# Mutational analysis of a minibinder against orotate phosphoribosyltransferase

The target is a bacterial orotate phosphoribosyltransferase.

Target sequence: MEEYKKRLSLILAETGALFFDRDLILKDGRPTPYFVNLGKFNTGRLLLELGSFFAEMLVSRSIVDKTDIIVGPSYKGSAIASATAAALFHYHGYDLLFDYDRKEAKKHGERSSSAALFVNSTFFDGCRVFIVDDVITSMETKYELIEKIDKESNSHGFNCEITGLGIAVDREQTTVVYDKEGNVILHKKGSNPIAEFASRTGISFFSVVGIREIVEHLYTNNIPLFISGQKRPIDKETKEKFDKYMETYGRE

Starting binder sequence: MNPKALIRKKLNERHRAYKKSISGLSKEEQKKKLIKLSDENSKLKKKLFKLVDKAERIARGEDN

The predicted pose of the binder on its target:
Amino acid sequence: MEEYKKRLSLILAETGALFFDRDLILKDGRPTPYFVNLGKFNTGRLLLELGSFFAEMLVSRSIVDKTDIIVGPSYKGSAIASATAAALFHYHGYDLLFDYDRKEAKKHGERSSSAALFVNSTFFDGCRVFIVDDVITSMETKYELIEKIDKESNSHGFNCEITGLGIAVDREQTTVVYDKEGNVILHKKGSNPIAEFASRTGISFFSVVGIREIVEHLYTNNIPLFISGQKRPIDKETKEKFDKYMETYGRE
Amino acid sequence: MNPKALIRKKLNERHRAYKKSISGLSKEEQKKKLIKLSDENSKLKKKLFKLVDKAERIARGEDN
Repeated sequence: MEEYKKRLSLILAETGALFFDRDLILKDGRPTPYFVNLGKFNTGRLLLELGSFFAEMLVSRSIVDKTDIIVGPSYKGSAIASATAAALFHYHGYDLLFDYDRKEAKKHGERSSSAALFVNSTFFDGCRVFIVDDVITSMETKYELIEKIDKESNSHGFNCEITGLGIAVDREQTTVVYDKEGNVILHKKGSNPIAEFASRTGISFFSVVGIREIVEHLYTNNIPLFISGQKRPIDKETKEKFDKYMETYGRE
Repeated sequence: MNPKALIRKKLNERHRAYKKSISGLSKEEQKKKLIKLSDENSKLKKKLFKLVDKAERIARGEDN
């Protein structure tokens, strides 16, 4: 396990960005023993650290040399993209561009075909874009962002290459399964959203760290984190709940 | 390389080659032609992606 992954794991535990509790429900409706909330990275120091972990990943994987622009989906991804670009320059000497999408088009329908879908207007012909975001709970925003990148490029006659999608924490789980009425079918594995993403888009996926690696590191080293509101090491009961969750919904 | 990544790569190469072939035109004419090519490439990409999806469904035996 690389040092930057250990540091991210420690910060997730210390801040309570990663926590265990009873009665947690994912947005997709599935019960979960844990939550990852990167909203806890809400200070200048913590945001800089988050950006530094993405920067370390991009450098260590030799992706940075293939990238011109770091792009994040608004709103949370815009802060991540900004912090990543700043960290790449400050710690590694790479001065990349960064951008993020506009959530709202021009109000009156008077926007030209060349109206910017991206706030900083960084795209140019031949640019190479790497997308950053916080966690995977739904791929919908990522597919929407890719479509916006394609539209922005086409409106200017630019050729843009998307070199990858990176997230901070991979939950390593399958998609939810719904019945015909739209209700969650508990204890049923859906598809692999990472494989589906690559198959649908032709774009490579990366993560700074996966949840299994985080939990194993915290558990084996007795690193305290918030469990039911109290900071303590992962006990056997908590580890078993996590392992059962991953057996039920985890992807292989 | 998966087929969709290869399609993206080949369309990028097509764009670059075309840009070189029209470098003698005015910047305004080049821009107009590149916008037209980008639109054509976008449509071609969508068509080719659909063909890949069909081929993969057939290979998996998911066709009714």

All structures and effects on binding are computed rather than measured, and may be mistaken.

## 1. N12R

N12R scores below the starting design, which serves as the baseline until a variant surpasses it. Binder N12, in helix 1, rests against target N159 and forms a hydrogen bond with it. Arginine replaces this short, neutral amide with a long, charged side chain. The model cannot place the variant reliably on the target, so what the arginine touches is unknown, and the mutation is dropped.

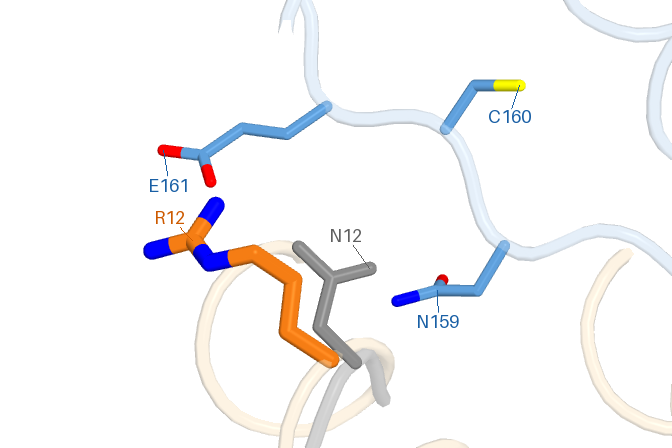
N12R near target N159, C160 and E161, overlaid on the baseline pose, with the old side chain in gray, the new one in orange and target residues in blue. Only one of the repeated predictions is pictured each time, with dashes for its possible hydrogen bonds; the text goes by what most predictions agree on, which may be fewer bonds.

## 2. F49S+E56G

F49S+E56G is expected to hurt binding and is not kept. In binder helix 2, F49 lies against target T201, while E56 only grazes target S199. Serine removes the aromatic surface, and glycine tends to destabilize helices. Either could contribute, but the variant's position on the target is too uncertain to reveal new contacts.

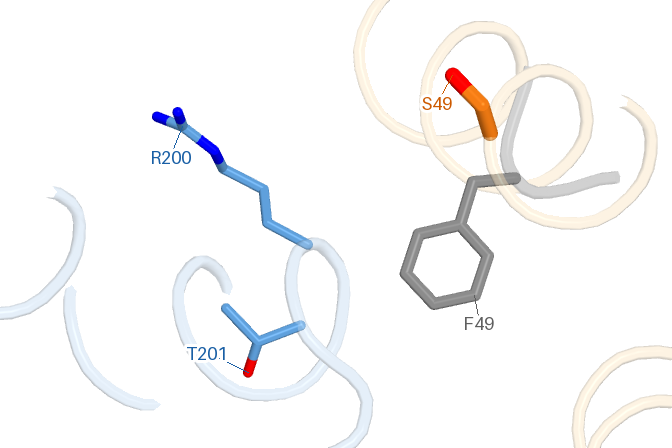
F49S beside target R200 and T201, overlaid on the baseline pose.

## 3. K32E

With K32E, the design is less likely to bind, by the model, and the baseline stands. Binder K32, in helix 2, has no consistent partner on the target, and the variant has no dependable binding geometry. The mutation reverses a charge, but the contacts do not explain the result.

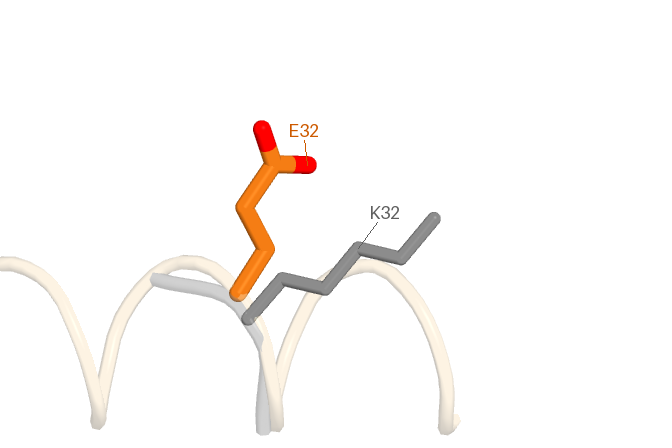
K32E overlaid on the baseline pose, with no target residue near enough to draw.

## 4. L34I+I35Y

The modelled interaction gets weaker with L34I+I35Y, so neither mutation is retained. In binder helix 2, I35 sits against target H156 and G157, and L34 just reaches target G157. Tyrosine may be too bulky here, or the beta-branched isoleucine may suit the helix less well than leucine. The complex is too poorly defined to test either idea.

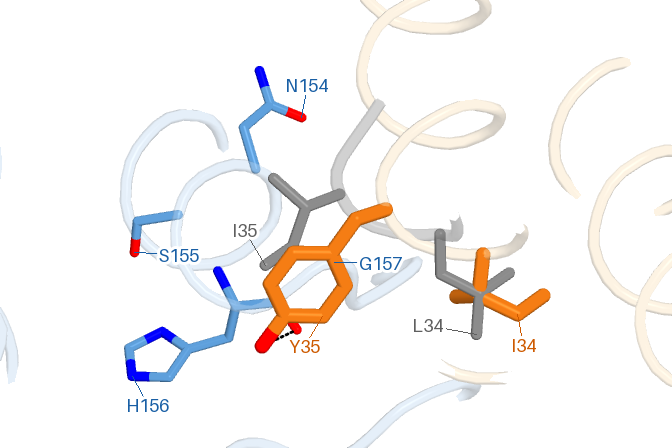
L34I+I35Y with target N154, S155, H156 and G157.

## 5. K19M+E56D

K19M+E56D is computed to be unfavorable and is discarded. Binder K19, in helix 1, forms a salt bridge with target D125 that neutral methionine cannot make. E56D shortens a side chain at the fringe of target S199. Losing the charge pair is a plausible cause, although the mutations are not separated and the new contacts are unresolved.

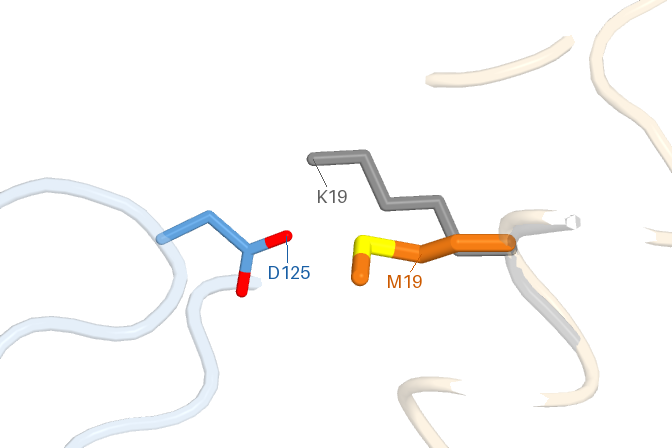
K19M and target D125, with the variant superimposed on the baseline pose.

## 6. H15Q

H15Q scores below the baseline, so histidine stays. Binder H15, in helix 1, hydrogen-bonds to target D125 and lies against both it and target N159. Glutamine can also form hydrogen bonds but lacks the flat ring, which may matter for fitting against these loop residues. No trustworthy placement emerges for the variant.

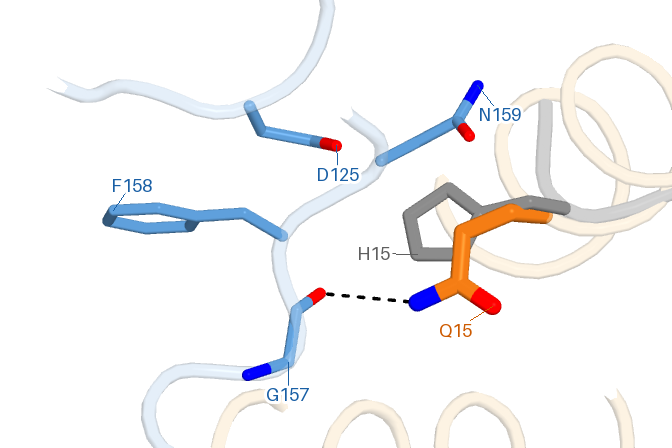
H15Q among target D125, G157, F158 and N159.

## 7. N12H

By the model, N12H makes binding less likely, and it is set aside. The binder amide that hydrogen-bonds to target N159 becomes a larger ring with differently placed donors and acceptors. This may disturb the local fit, but the prediction is too uncertain to show whether the bond survives.

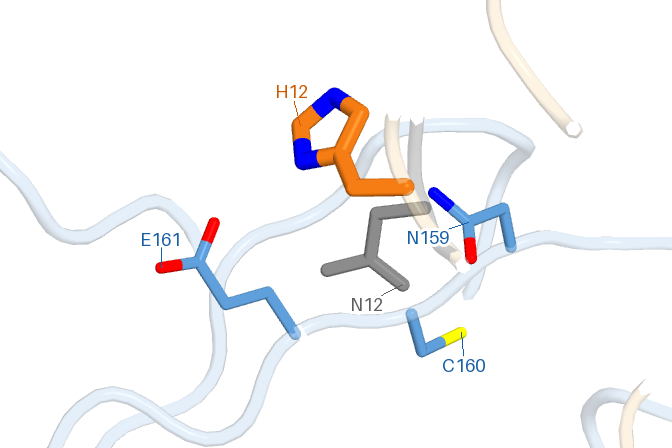
N12H near target N159, C160 and E161, superimposed on the baseline pose.

## 8. R8Y

R8Y weakens the modelled interaction and is not carried forward. From helix 1, binder R8 donates a hydrogen bond to the backbone of target T201 and leans on target I203. A rigid aromatic ring probably cannot reproduce this combination of flexible reach and a charged tip. The variant's own contacts cannot be assigned.

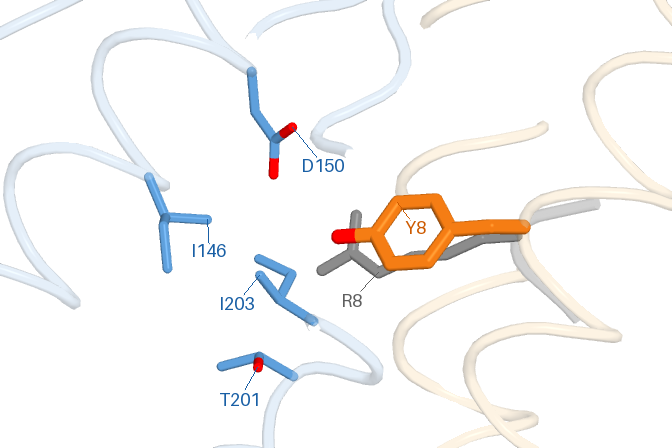
R8Y with target I146, D150, T201 and I203.

## 9. A5K+S42L

The pair A5K+S42L is expected to hurt, leaving the baseline unchanged. Binder A5, in helix 1, fits against target G202, and binder S42, in helix 2, brushes target N154. An alanine facing a glycine allows a close approach that lysine could obstruct. With a second mutation present and no settled orientation for the variant, this remains an inference.

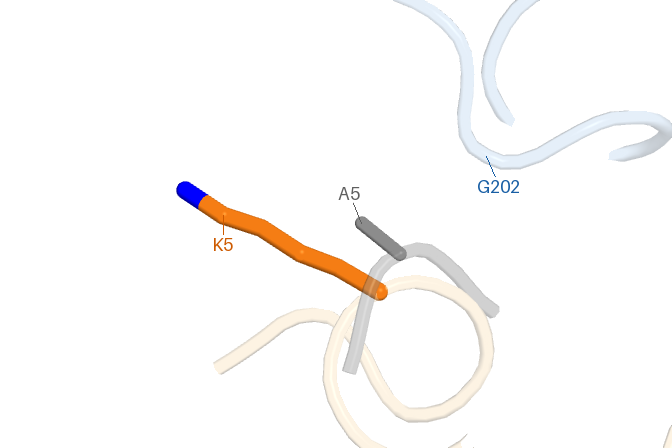
A5K facing target G202, overlaid on the baseline pose.

## 10. S42T+F49M

S42T+F49M scores below the baseline and is dropped. Threonine adds a branch at the binder's marginal contact with target N154, and flexible methionine replaces the ring that covers target T201. The model does not dock the variant convincingly. Both replacements of binder F49 fare worse, suggesting that the ring is useful, but neither is tested alone.

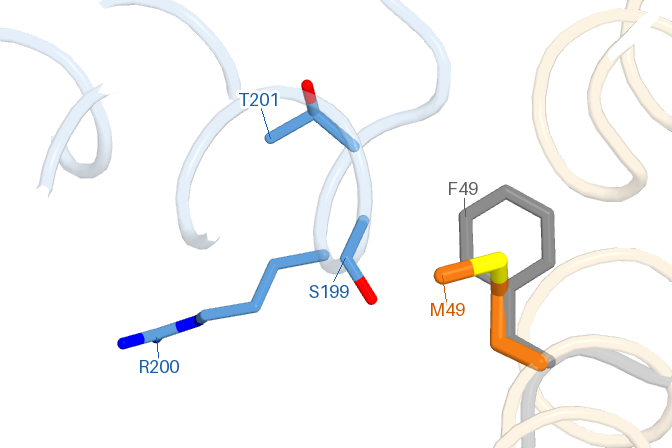
F49M beside target S199, R200 and T201, overlaid on the baseline pose.

## 11. R8K

R8K is computed to be unfavorable, and arginine is retained. Lysine keeps the positive charge but is shorter and lacks the broad guanidinium group suited to bonding with the backbone of target T201. Its contacts are undetermined, yet the outcome suggests that charge alone is insufficient at binder position 8.

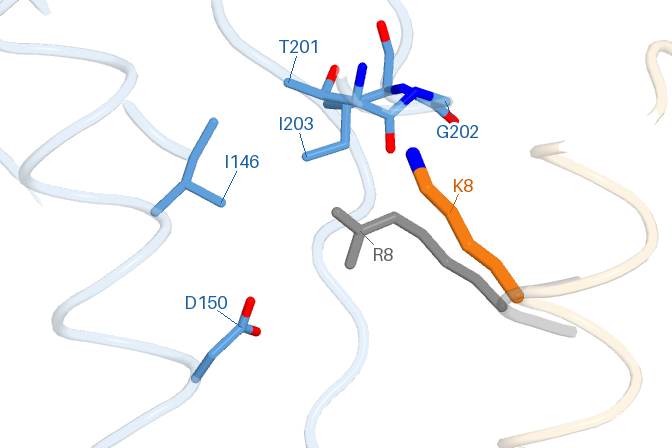
R8K near target T201, G202 and I203, superimposed on the baseline pose.

## 12. R8T

The R8T variant is less likely to bind, by the model, and is not adopted. Its placement is unreliable, but threonine is probably too short to reach target T201 and I203 as arginine does. Together with R8Y and R8K, this points to a need for arginine's length and hydrogen-bonding geometry.

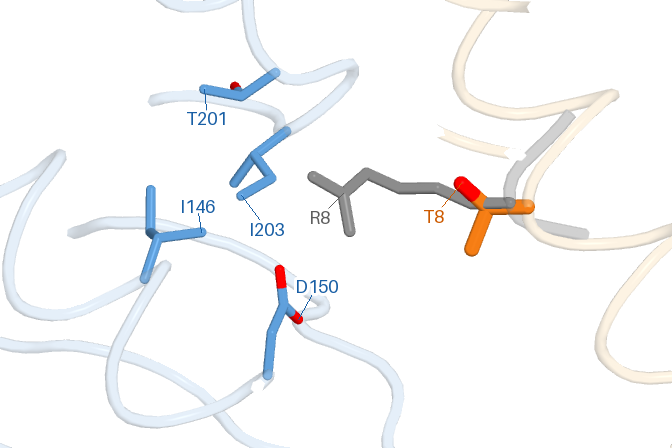
R8T with target I146, D150, T201 and I203.

## 13. E29K+S38N

E29K+S38N is expected to help binding and becomes the new baseline. Both positions are in binder helix 2, and position 29 has no persistent target contact before or after. Binder N38 keeps the serine's contacts with target N154 and G157 and adds a hydrogen bond to the backbone of target F158.

Helix 1 also adjusts. Binder H15 trades its hydrogen bond to target D125 for one to the backbone of target G157, and binder N12 loses its side-chain bond to target N159, although its backbone bonds to that residue. In helix 2, binder I35 gains contact with target S155. The longer amide at position 38, able to reach the target backbone, is the likelier source of the gain, but E29K may contribute.

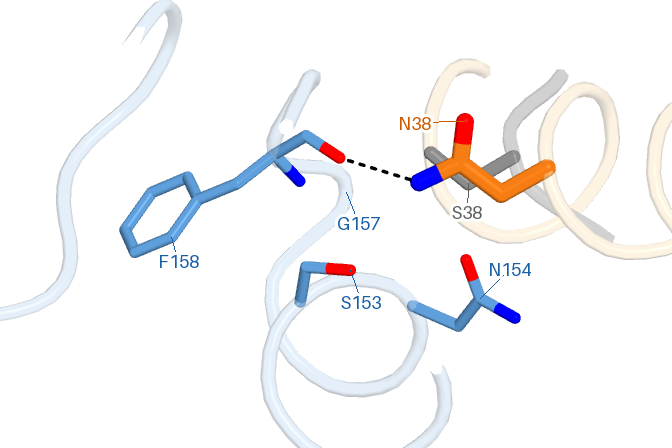
S38N with target S153, N154, G157 and F158.

## 14. N12T+N38A

N12T+N38A scores below the new baseline and is not kept. Binder T12 hydrogen-bonds to target N159 and gains contact with target E161. Binder A38 still meets target N154 but loses target G157 and the bond to the target's F158 backbone. Binder H15 switches its hydrogen bond from target G157 back to target D125. This reversal is consistent with N38 helping to organize the interface, although the effect of threonine is not isolated.

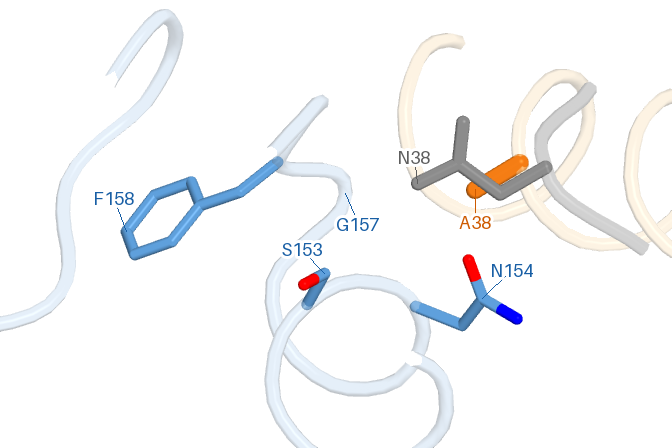
N38A beside target S153, N154, G157 and F158.

## 15. N12R

Added to E29K+S38N, N12R strengthens the modelled interaction and joins the baseline. Binder R12 preserves the contact with target N159, including the hydrogen bond from its own backbone, and extends to target E161 to form a salt bridge.

The same mutation is unfavorable in variant 1. A plausible explanation is that the asparagine side chain there still bonds to target N159, whereas here that bond is already gone, so arginine adds a charge pair at little cost. A mutation's predicted value can thus depend on the rest of the binder.

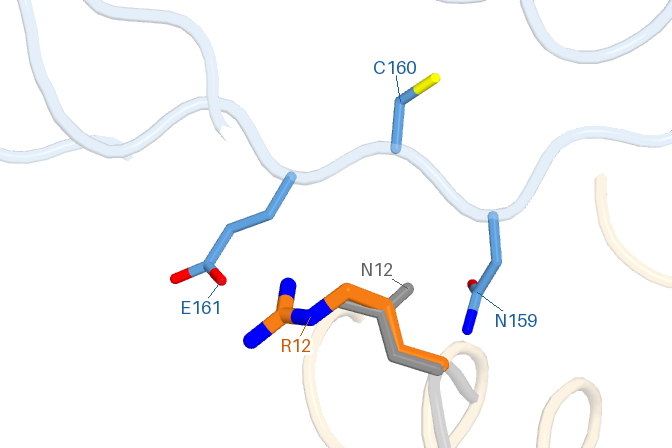
N12R with target N159, C160 and E161.

## 16. R16Y+S42V

R16Y+S42V scores far below the baseline and is discarded. Binder R16, in helix 1, only skims target N159, whereas Y16 lies against target G126 and hydrogen-bonds to the backbones of target G126 and N159. Binder V42, like serine, hardly reaches target N154.

Elsewhere, the backbone of binder R12 loses its bond to target N159, and binder H15 and N38 lose their bonds to the target backbone at G157 and S153, respectively. The new contacts appear to come at the expense of established ones, though either mutation could be responsible.

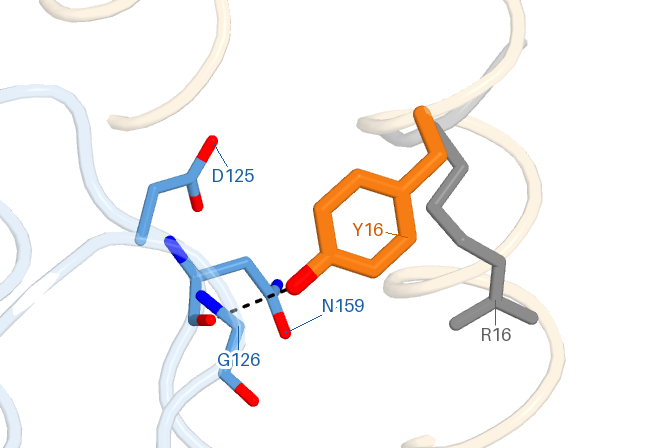
R16Y with target D125, G126 and N159.

## 17. N38Y

N38Y is computed to be strongly unfavorable, so asparagine remains. In the baseline, binder N38 nestles against target N154 and G157 and hydrogen-bonds to the backbones of target S153 and F158. Tyrosine is probably too large for this space and cannot offer the same bonding geometry. The model finds no credible arrangement for the complex.

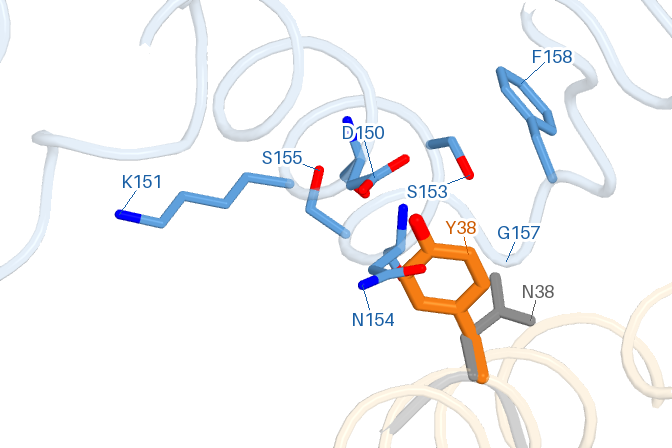
N38Y near target S153, N154, G157 and F158, overlaid on the baseline pose.

## 18. N41Q+S42D

With N41Q+S42D, the design is more likely to bind, by the model, and both mutations are kept. Binder position 41, in helix 2, has no stable target contact with either side chain. Binder S42 lightly contacts target N154, while D42 lies near target D150, a like-charge pairing that would normally repel. Binder N38 gains a hydrogen bond to target N154, and binder H15 loses contact with target F158. The added bond may help, but the contacts do not clearly explain the gain or assign it to either mutation.

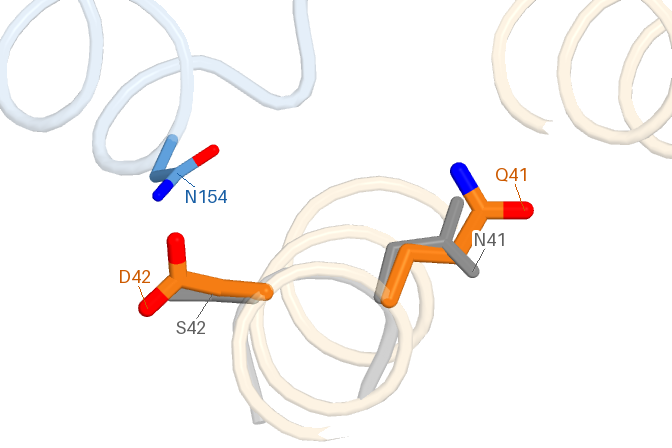
N41Q+S42D with target N154.

## Final design and target preferences

The best design overall is variant 18, which carries N12R+E29K+S38N+N41Q+S42D. It scores far above the starting design, and its interface is predicted with confidence.

Final binder sequence: MNPKALIRKKLRERHRAYKKSISGLSKEKQKKKLIKLNDEQDKLKKKLFKLVDKAERIARGEDN

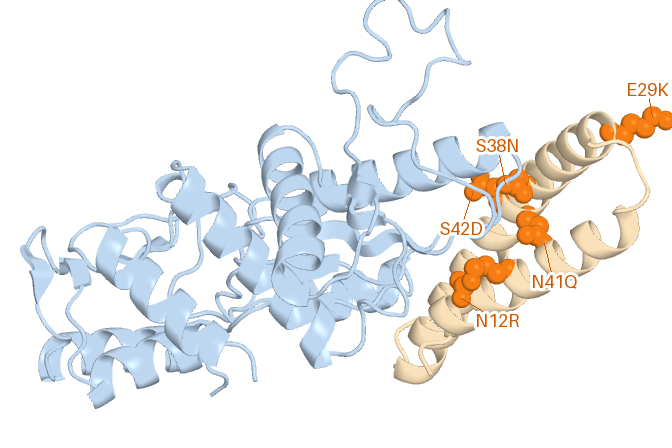
The whole final complex, with the target in pale blue, the binder in pale orange and side chains that differ from the start as orange spheres.

The predictions favor a binder whose two helices offer hydrogen bonds to the target's exposed backbone, supported by positive charges facing its acidic residues. The clearest preferences are for arginine at binder position 8, reaching target T201 and I203, and a compact asparagine at binder position 38, engaging target S153, N154 and F158. Histidine is preferred to glutamine at binder position 15, beside target G157 and N159. Arginine at binder position 12 pairs with target E161, but is favored only after E29K+S38N is in place.

Other preferences rest on paired mutations or on contacts alone. These include a small residue at binder position 5 against target G202, aliphatic residues at binder positions 34 and 35 along target S155 to G157, and an aromatic ring at binder position 49 over target T201. Binder K19 and K45 supply salt bridges to target D125 and D150, respectively, while binder N2 and K4 bond to the target backbone from A198 to R200.

The predictions argue against replacing binder R8, even with lysine, against a bulky ring at binder position 38, and against adding contacts at the cost of the existing hydrogen bonds to target S153, G157 and N159. The like charges of binder D42 and target D150 are tolerated here, but nothing shows that the pairing itself is worth copying.